# Mutating a nanobody against endoribonuclease YbeY

The target was endoribonuclease YbeY from Desulfobacterales.

Target sequence: MDQIQTTARELLNALDKAEAELSLVVTDDEHIAEINRQYLKRSGPTNVIAFPMGDPEFPEVQPELLGDVIISLQTAEKEAVDAGYPVAERFTELLIHGILHLLGYDHETNDADARQMAEKSRVLTDHLKKTNLPENPGQMIAPV

Starting nanobody, numbered sequentially rather than by an antibody scheme: EVQLVESGGGLVQAGGSLRLSCVASGITVRYTHMAWYRQPPGNERDWVATIIARPTLYADSVKGRFTVSRDNAKNTLYLQMNSLEPEDTATYYCWDHRNKIWGQGTLVTVSS

The two are predicted to dock like this:
Amino acid sequence: MDQIQTTARELLNALDKAEAELSLVVTDDEHIAEINRQYLKRSGPTNVIAFPMGDPEFPEVQPELLGDVIISLQTAEKEAVDAGYPVAERFTELLIHGILHLLGYDHETNDADARQMAEKSRVLTDHLKKTNLPENPGQMIAPV
Amino acid sequence: EVQLVESGGGLVQAGGSLRLSCVASGITVRYTHMAWYRQPPGNERDWVATIIARPTLYADSVKGRFTVSRDNAKNTLYLQMNSLEPEDTATYYCWDHRNKIWGQGTLVTVSS
């Protein structure tokens, strides 16, 4: 959780949203399926759900909290294994996707919006690669 | 020091209502991932309801009867319980997911 919270803060900083708050929930397939069922009227689990706190019809109302990003770690793990790449990278992709949705990016309305979101995702991914501190796999505790 | 203190339990007739309160100190309840659990006599704790920043979730057995909410000014999480049934008899606990802290619990007894 601490590494995930650090990653989320780095993303918000890179988006010039350092003062914003984010509700981040990392959960399992059972719980995200329940959210999916109760709020989105869909059956089964999904990888990420975003709930914006603001109302796009009233953009002048600027909430202190951006909203919720809810990720199923179980689905993220399955997708990473199936695609043959690291779970941490898949999780990070889902986190970026959720945060961008909270900020109003959209990939489903038109091609221009989809390209804008994809480019922003790429920029954020590259930023994290420069700022992530590698965990030392041969050490139990990192130095302070 | 994080503390959660539940109150509002008591004896109520079936069909009645109660509102439970969970007053927090050492944390803010605003936007906090919190939940209500209940422990029927002689049983394990069961999930009742969850509140995240925006969505609220309910166990199937309480949907439509119970409502979770919060009052940020009072730093308090609420559980409004309507149409109470004898099966709702339990000690009700407030849970803070981030800090992994339980409250002390408040007893609700629903008589037939």
């Amino acid at each position: 959780m601490d590494q995930i919270q650090t990653t989320a803060r780095e993303l918000l900083n890179a988006l010039d949203k350092a003062e914003a708050e984010l509700s981040l929930v990392v959960t399992d397939d059972e719980h995200i399926a329940e959210i999916n069922r109760q709020y989105l009227k869909r059956s089964g689990p999904t990888n990420v759900i975003a709930f914006p706190m603001g109302d796009p019809e009233f953009p002048e109302v600027q909430p202190e909290l951006l909203g919720d990003v809810i990720i199923s770690l179980q689905t993220a793990e399955k997708e990473a294994v199936d695609a043959g790449y690291p779970v941490a990278e898949r999780f990070t992709e889902l986190l970026i996707h959720g945060i961008l949705h909270l900020l109003g990016y959209d990939h489903e309305t038109n091609d221009a919006d989809a390209r804008q979101m994809a480019e922003k995702s790429r920029v954020l991914t590259d930023h994290l690669k420069k700022t992530n501190l590698p965990e030392n796999p041969g050490q139990m505790i990192a130095p302070v | 020091e994080v503390q959660l203190v539940e109150s509002g339990g008591g004896l109520v007739q079936a069909g009645g209502s109660l509102r439970l309160s969970c007053v927090a100190s050492g944390i803010t309840v605003r936007y906090t991932h919190m939940a209500w659990y209940r422990q029927p006599p002689g049983n394990e704790r069961d999930w009742v309801a969850t509140i995240i920043a925006r969505p609220t979730l309910y166990a199937d057995s309480v949907k439509g009867r119970f409502t979770v909410s919060r009052d940020n000014a009072k730093n308090t999480l609420y559980l409004q319980m309507n149409s109470l049934e004898p099966e709702d008899t339990a000690t009700y606990y407030c849970w803070d997911h981030r800090n992994k802290i339980w409250g002390q619990g408040t007893l609700v007894t629903v008589s037939s």

All structures and outcomes here were computed, not measured, with each mutation judged by comparing predicted interfaces.

## Leu57Pro

The starting nanobody served as the template. Its Leu57, in CDR2, packed against Ile35, Gln38 and Tyr39 on a target helix. With proline there, the candidate was predicted to bind worse. No reliable pose emerged, but proline's short ring probably could not reach as far as leucine and may have strained the backbone.

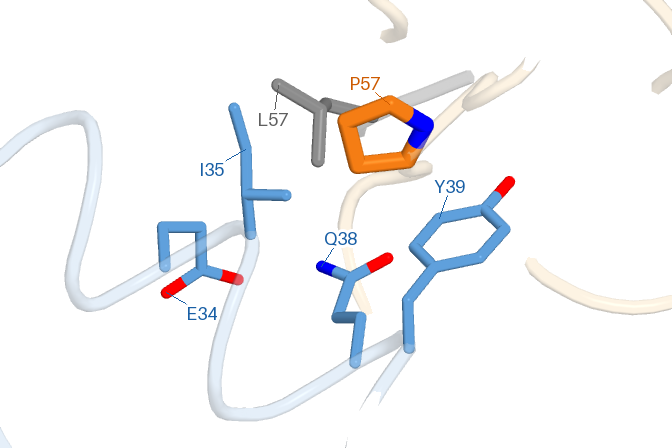
Leu57Pro beside target Glu34, Ile35, Gln38 and Tyr39, with the old side chain gray, the new one orange and target residues blue. The close-ups each come from a single predicted structure, whose polar contacts are dashed; the discussion ignores those that don't recur across predictions.

## Leu57Glu

The same helix-facing leucine next became glutamate. Predicted binding was greatly reduced, and the nanobody could not be placed with confidence. A carboxylate is costly to bury against Ile35 and Tyr39, and the target's nearby Glu34 may have repelled it.

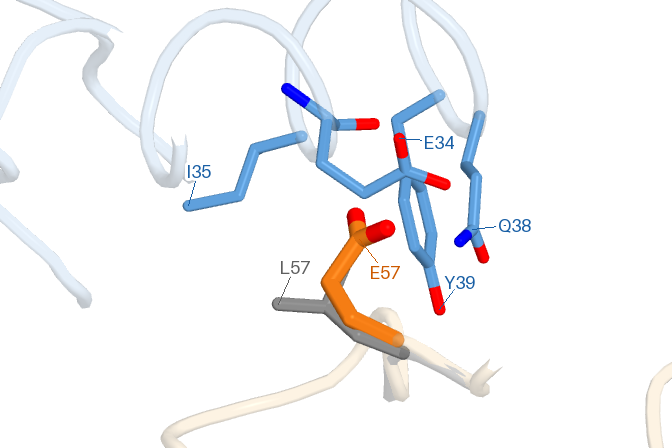
Leu57Glu, overlaid on the template's pose, with target Glu34, Ile35, Gln38 and Tyr39.

## Pro55Gly

Pro55, in CDR2, rested against the target's Tyr39 and Phe51. Replacing it with glycine was expected to reduce affinity sharply. The pose became uncertain, plausibly because glycine left no side chain to pack against those aromatic rings.

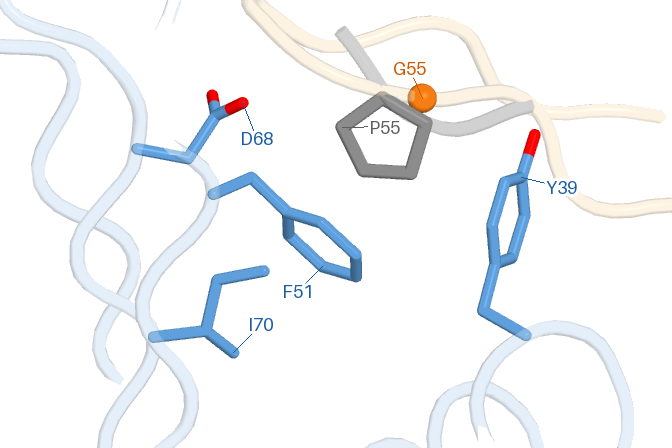
Pro55Gly, overlaid on the template's pose, with target Tyr39, Phe51, Asp68 and Ile70.

## Ile52Gln

Ile52, also in CDR2, only grazed the target's Ser23, Val25, Ile35, Asp68 and Ile70. The glutamine candidate was far inferior by the score and had no dependable pose. Such light contacts hardly explain so large a loss, though isoleucine may have supported the loop or shielded a partly nonpolar surface.

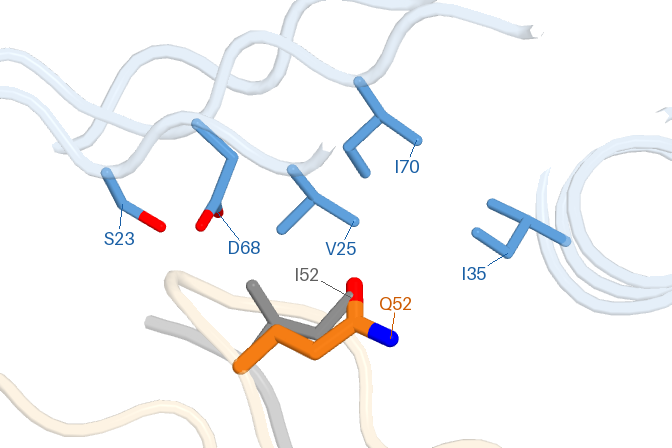
Ile52Gln, overlaid on the template's pose, with target Ser23, Val25, Ile35, Asp68 and Ile70.

## Pro55Ile

This candidate put isoleucine where Pro55 met the target's Tyr39 and Phe51. Predicted binding improved, and it became the template. Ile55 kept both partners and also reached target Ile35, Phe58 and Ile70, suggesting that it filled a hydrophobic pocket that proline had only partly occupied.

Its neighbors adjusted too. The nanobody's Ala53 and Arg54 lost their backbone hydrogen bonds to target Asp68. Arg54 also traded packing against target Phe51 for a hydrogen bond to that residue's backbone, and settled against target Phe58 and Leu65.

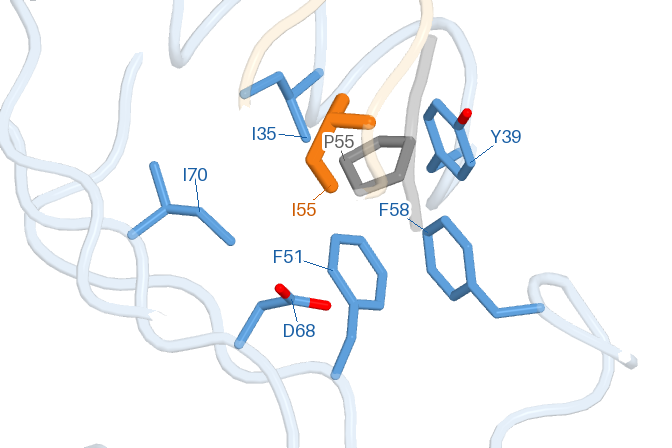
Pro55Ile with target Ile35, Tyr39, Phe51, Phe58, Asp68 and Ile70.

## Thr56Ala

Thr56, in CDR2, hydrogen-bonded to the target's Tyr39 through both backbone and side chain. With alanine in its place, predicted binding was essentially unchanged, so the template stayed. Only the backbone bond survived, implying that the hydroxyl had contributed little.

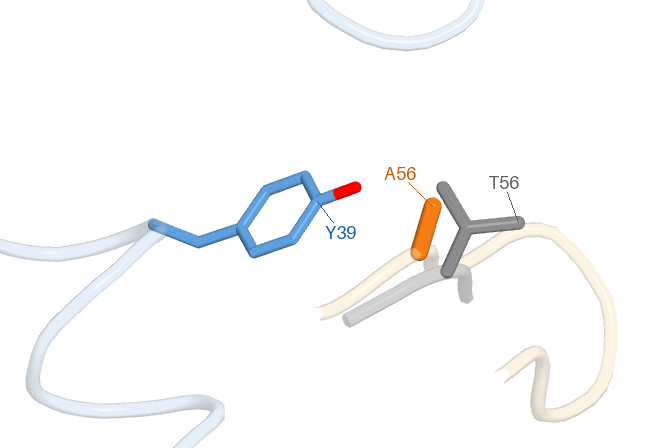
Thr56Ala with target Tyr39.

## Arg54Asp

The template's Arg54, in CDR2, hydrogen-bonded to the backbone of target Phe51 and Pro52, packed against Phe58, Leu65 and Asp68, and formed a salt bridge with Asp68. The aspartate candidate was predicted to bind much worse. It yielded no trustworthy pose; aspartate presumably lacked the reach and hydrogen-bond donors, and put a negative charge near the target's Asp68.

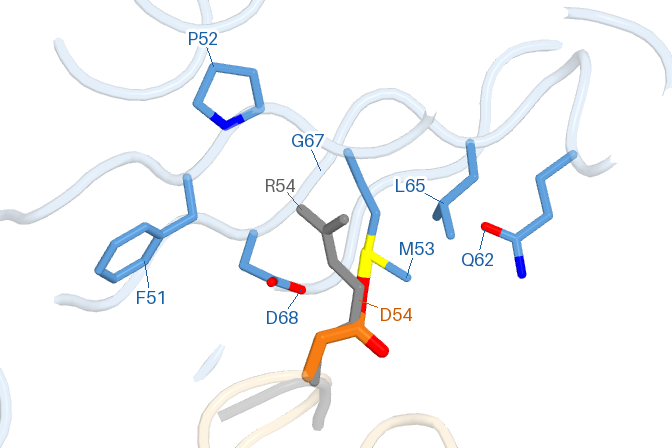
Arg54Asp with target Phe51, Pro52, Met53, Gln62, Leu65, Gly67 and Asp68.

## Leu57Phe

Leu57, now lying against target Glu34, Ile35, Gln38 and Tyr39, was changed to phenylalanine. Predicted binding fell steeply, with no well-defined pose. Since both residues are hydrophobic, the likely problem was shape, a broad, rigid ring fitting the helix poorly.

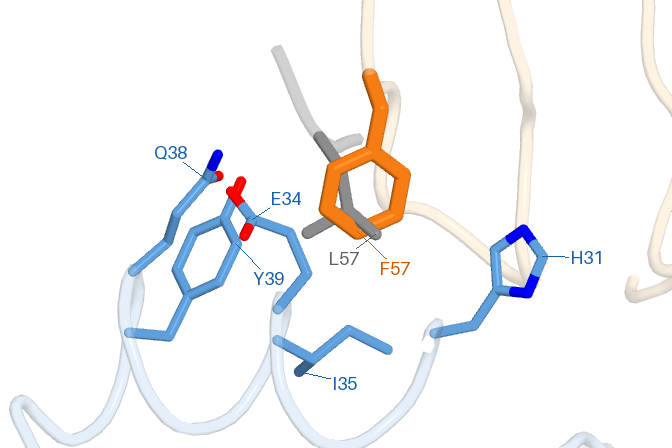
Leu57Phe with target His31, Glu34, Ile35, Gln38 and Tyr39.

## Thr56Tyr

Tyrosine replaced Thr56, whose backbone and hydroxyl both bonded to the target's Tyr39. The candidate was about level with the template by the score and was not kept. Again only the backbone bond remained. Tolerance of so large a ring suggested that this side chain had open space around it.

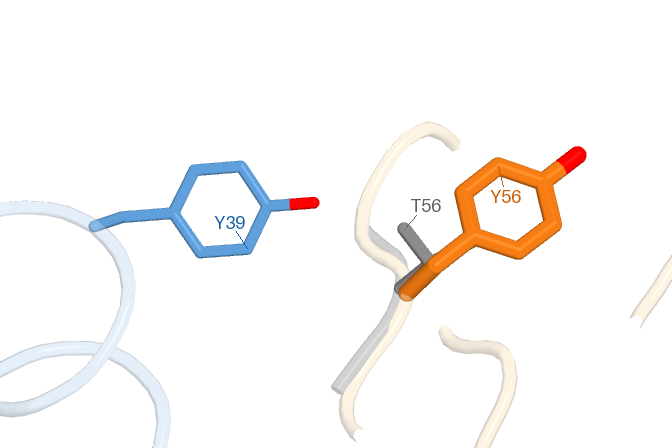
Thr56Tyr with target Tyr39.

## Arg98His

Arg98, in CDR3, just brushed the target's C-terminal Val144. Histidine here was expected to enhance affinity, and the mutation joined Pro55Ile in the template. His98 made no lasting contact with the target, so the contacts did not explain the gain.

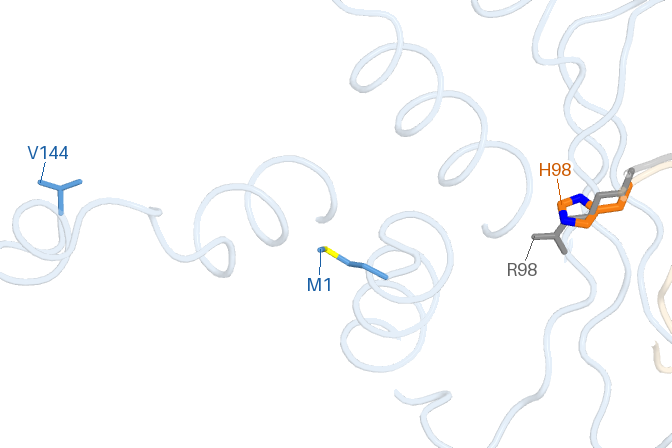
Arg98His with target Met1 and Val144.

## His33Gln

The template's His33, in CDR1, packed against the target's His31 and hydrogen-bonded to it. The glutamine candidate was predicted to bind better and became the new template. Gln33 kept the hydrogen bond but lost the packing. Its flexible amide may have made that bond more comfortably than a ring could, though no new contact accounted for the improvement.

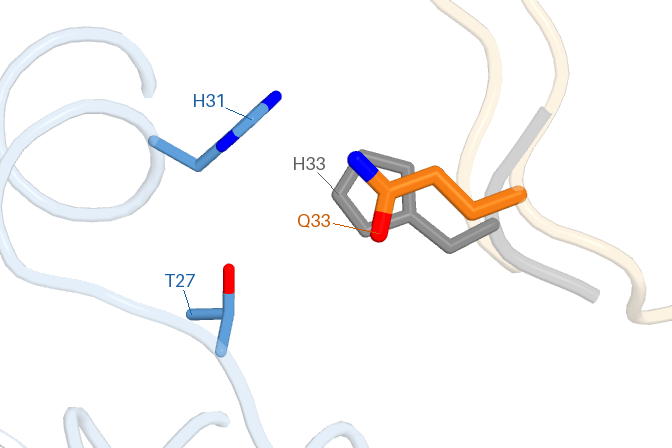
His33Gln with target Thr27 and His31.

## Arg54Trp

Arg54 still engaged the backbone of target Phe51 and Pro52, the side chains of Phe58 and Leu65, and the charge of Asp68. Tryptophan in its place was expected to reduce affinity greatly. No convincing pose was found. Taken with the aspartate result, this suggested that the site favored arginine's combination of length, positive charge and hydrogen-bond donors, which bulk could not replace.

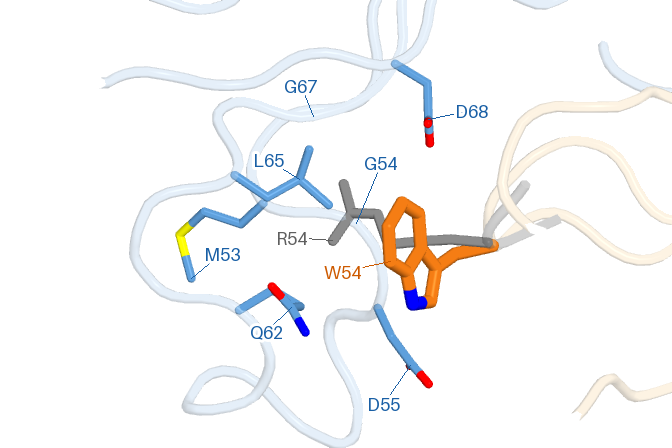
Arg54Trp with target Met53, Gly54, Asp55, Gln62, Leu65, Gly67 and Asp68.

## Leu57Phe on the updated template

Phenylalanine was tried again with Gln33 and His98 present, while Leu57 still touched target Glu34, Ile35, Gln38 and Tyr39. The candidate was far inferior by the score, once more without a settled pose. The mutations elsewhere had apparently done nothing to accommodate the ring.

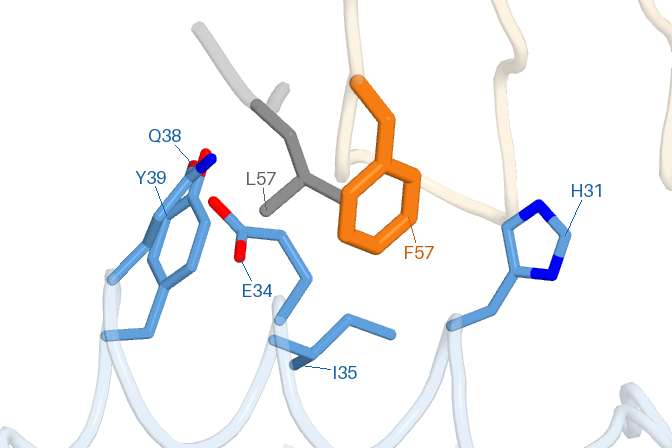
Leu57Phe with target His31, Glu34, Ile35, Gln38 and Tyr39.

## Ile52Thr

In the current template, Ile52 packed against the target's Val25. Threonine, similarly branched but smaller and polar, greatly reduced predicted binding. The nanobody adopted a different pose, in which Thr52 hydrogen-bonded to target Asp68. As with glutamine, losing a nonpolar side chain may have undermined the original arrangement, and the new bond evidently did not compensate.

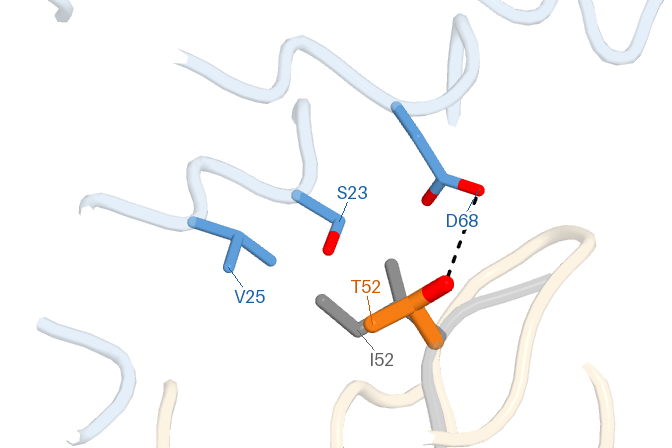
Ile52Thr, with the template overlaid on the new pose, beside target Ser23, Val25 and Asp68.

## Thr56Ser

Serine preserved the hydroxyl that Thr56 used, alongside its backbone, to bond to target Tyr39. Predicted binding hardly moved, and the template was retained. Ser56 made only the backbone bond, while the nanobody's Arg54 gained packing against target Asp68. All the substitutions at position 56 thus pointed to the backbone as the useful part.

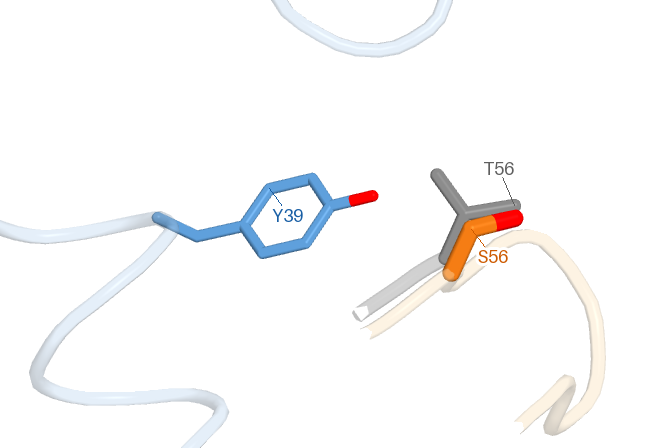
Thr56Ser with target Tyr39.

## The final design

The best design carried Pro55Ile, Arg98His and His33Gln. It was predicted to bind far better than the starting nanobody, although its modelled interface was only moderately confident.

Final sequence: EVQLVESGGGLVQAGGSLRLSCVASGITVRYTQMAWYRQPPGNERDWVATIIARITLYADSVKGRFTVSRDNAKNTLYLQMNSLEPEDTATYYCWDHHNKIWGQGTLVTVSS

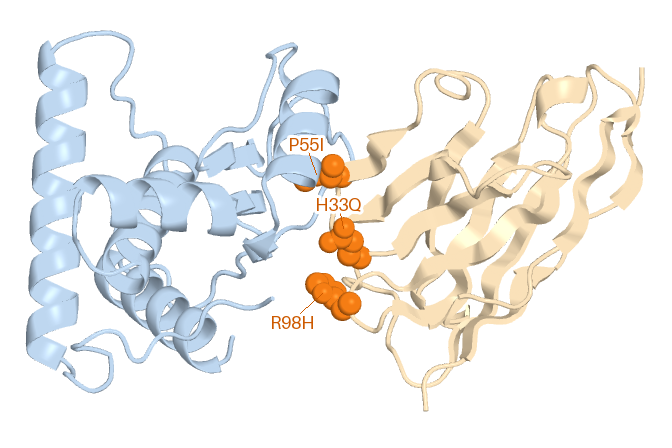
The final complex, with the target pale blue, the nanobody pale orange and side chains differing from the start as orange spheres.

## What this target wants from a binder

The predictions favored an interface carried by CDR2, with branched aliphatic side chains at its core: Ile55 among target Ile35, Tyr39, Phe51, Phe58 and Ile70, Leu57 against the helix, and Ile52 on target Val25. Position 54 called for arginine, pairing with target Asp68 and bonding to the backbone of Phe51 and Pro52. Position 56 accepted small or large side chains while its backbone held target Tyr39.

Outside CDR2, the predictions preferred glutamine at 33, bonded to target His31, and histidine at 98, for unclear reasons. The nanobody's Tyr58 backbone bond to target Gln38, its Asp60 salt bridge with target Arg37, and the like-charge proximity of its Lys63 to target Lys41 went untested.

The predictions argued against polar residues at 52, aspartate or tryptophan at 54, glycine at 55, and proline, glutamate or phenylalanine at 57.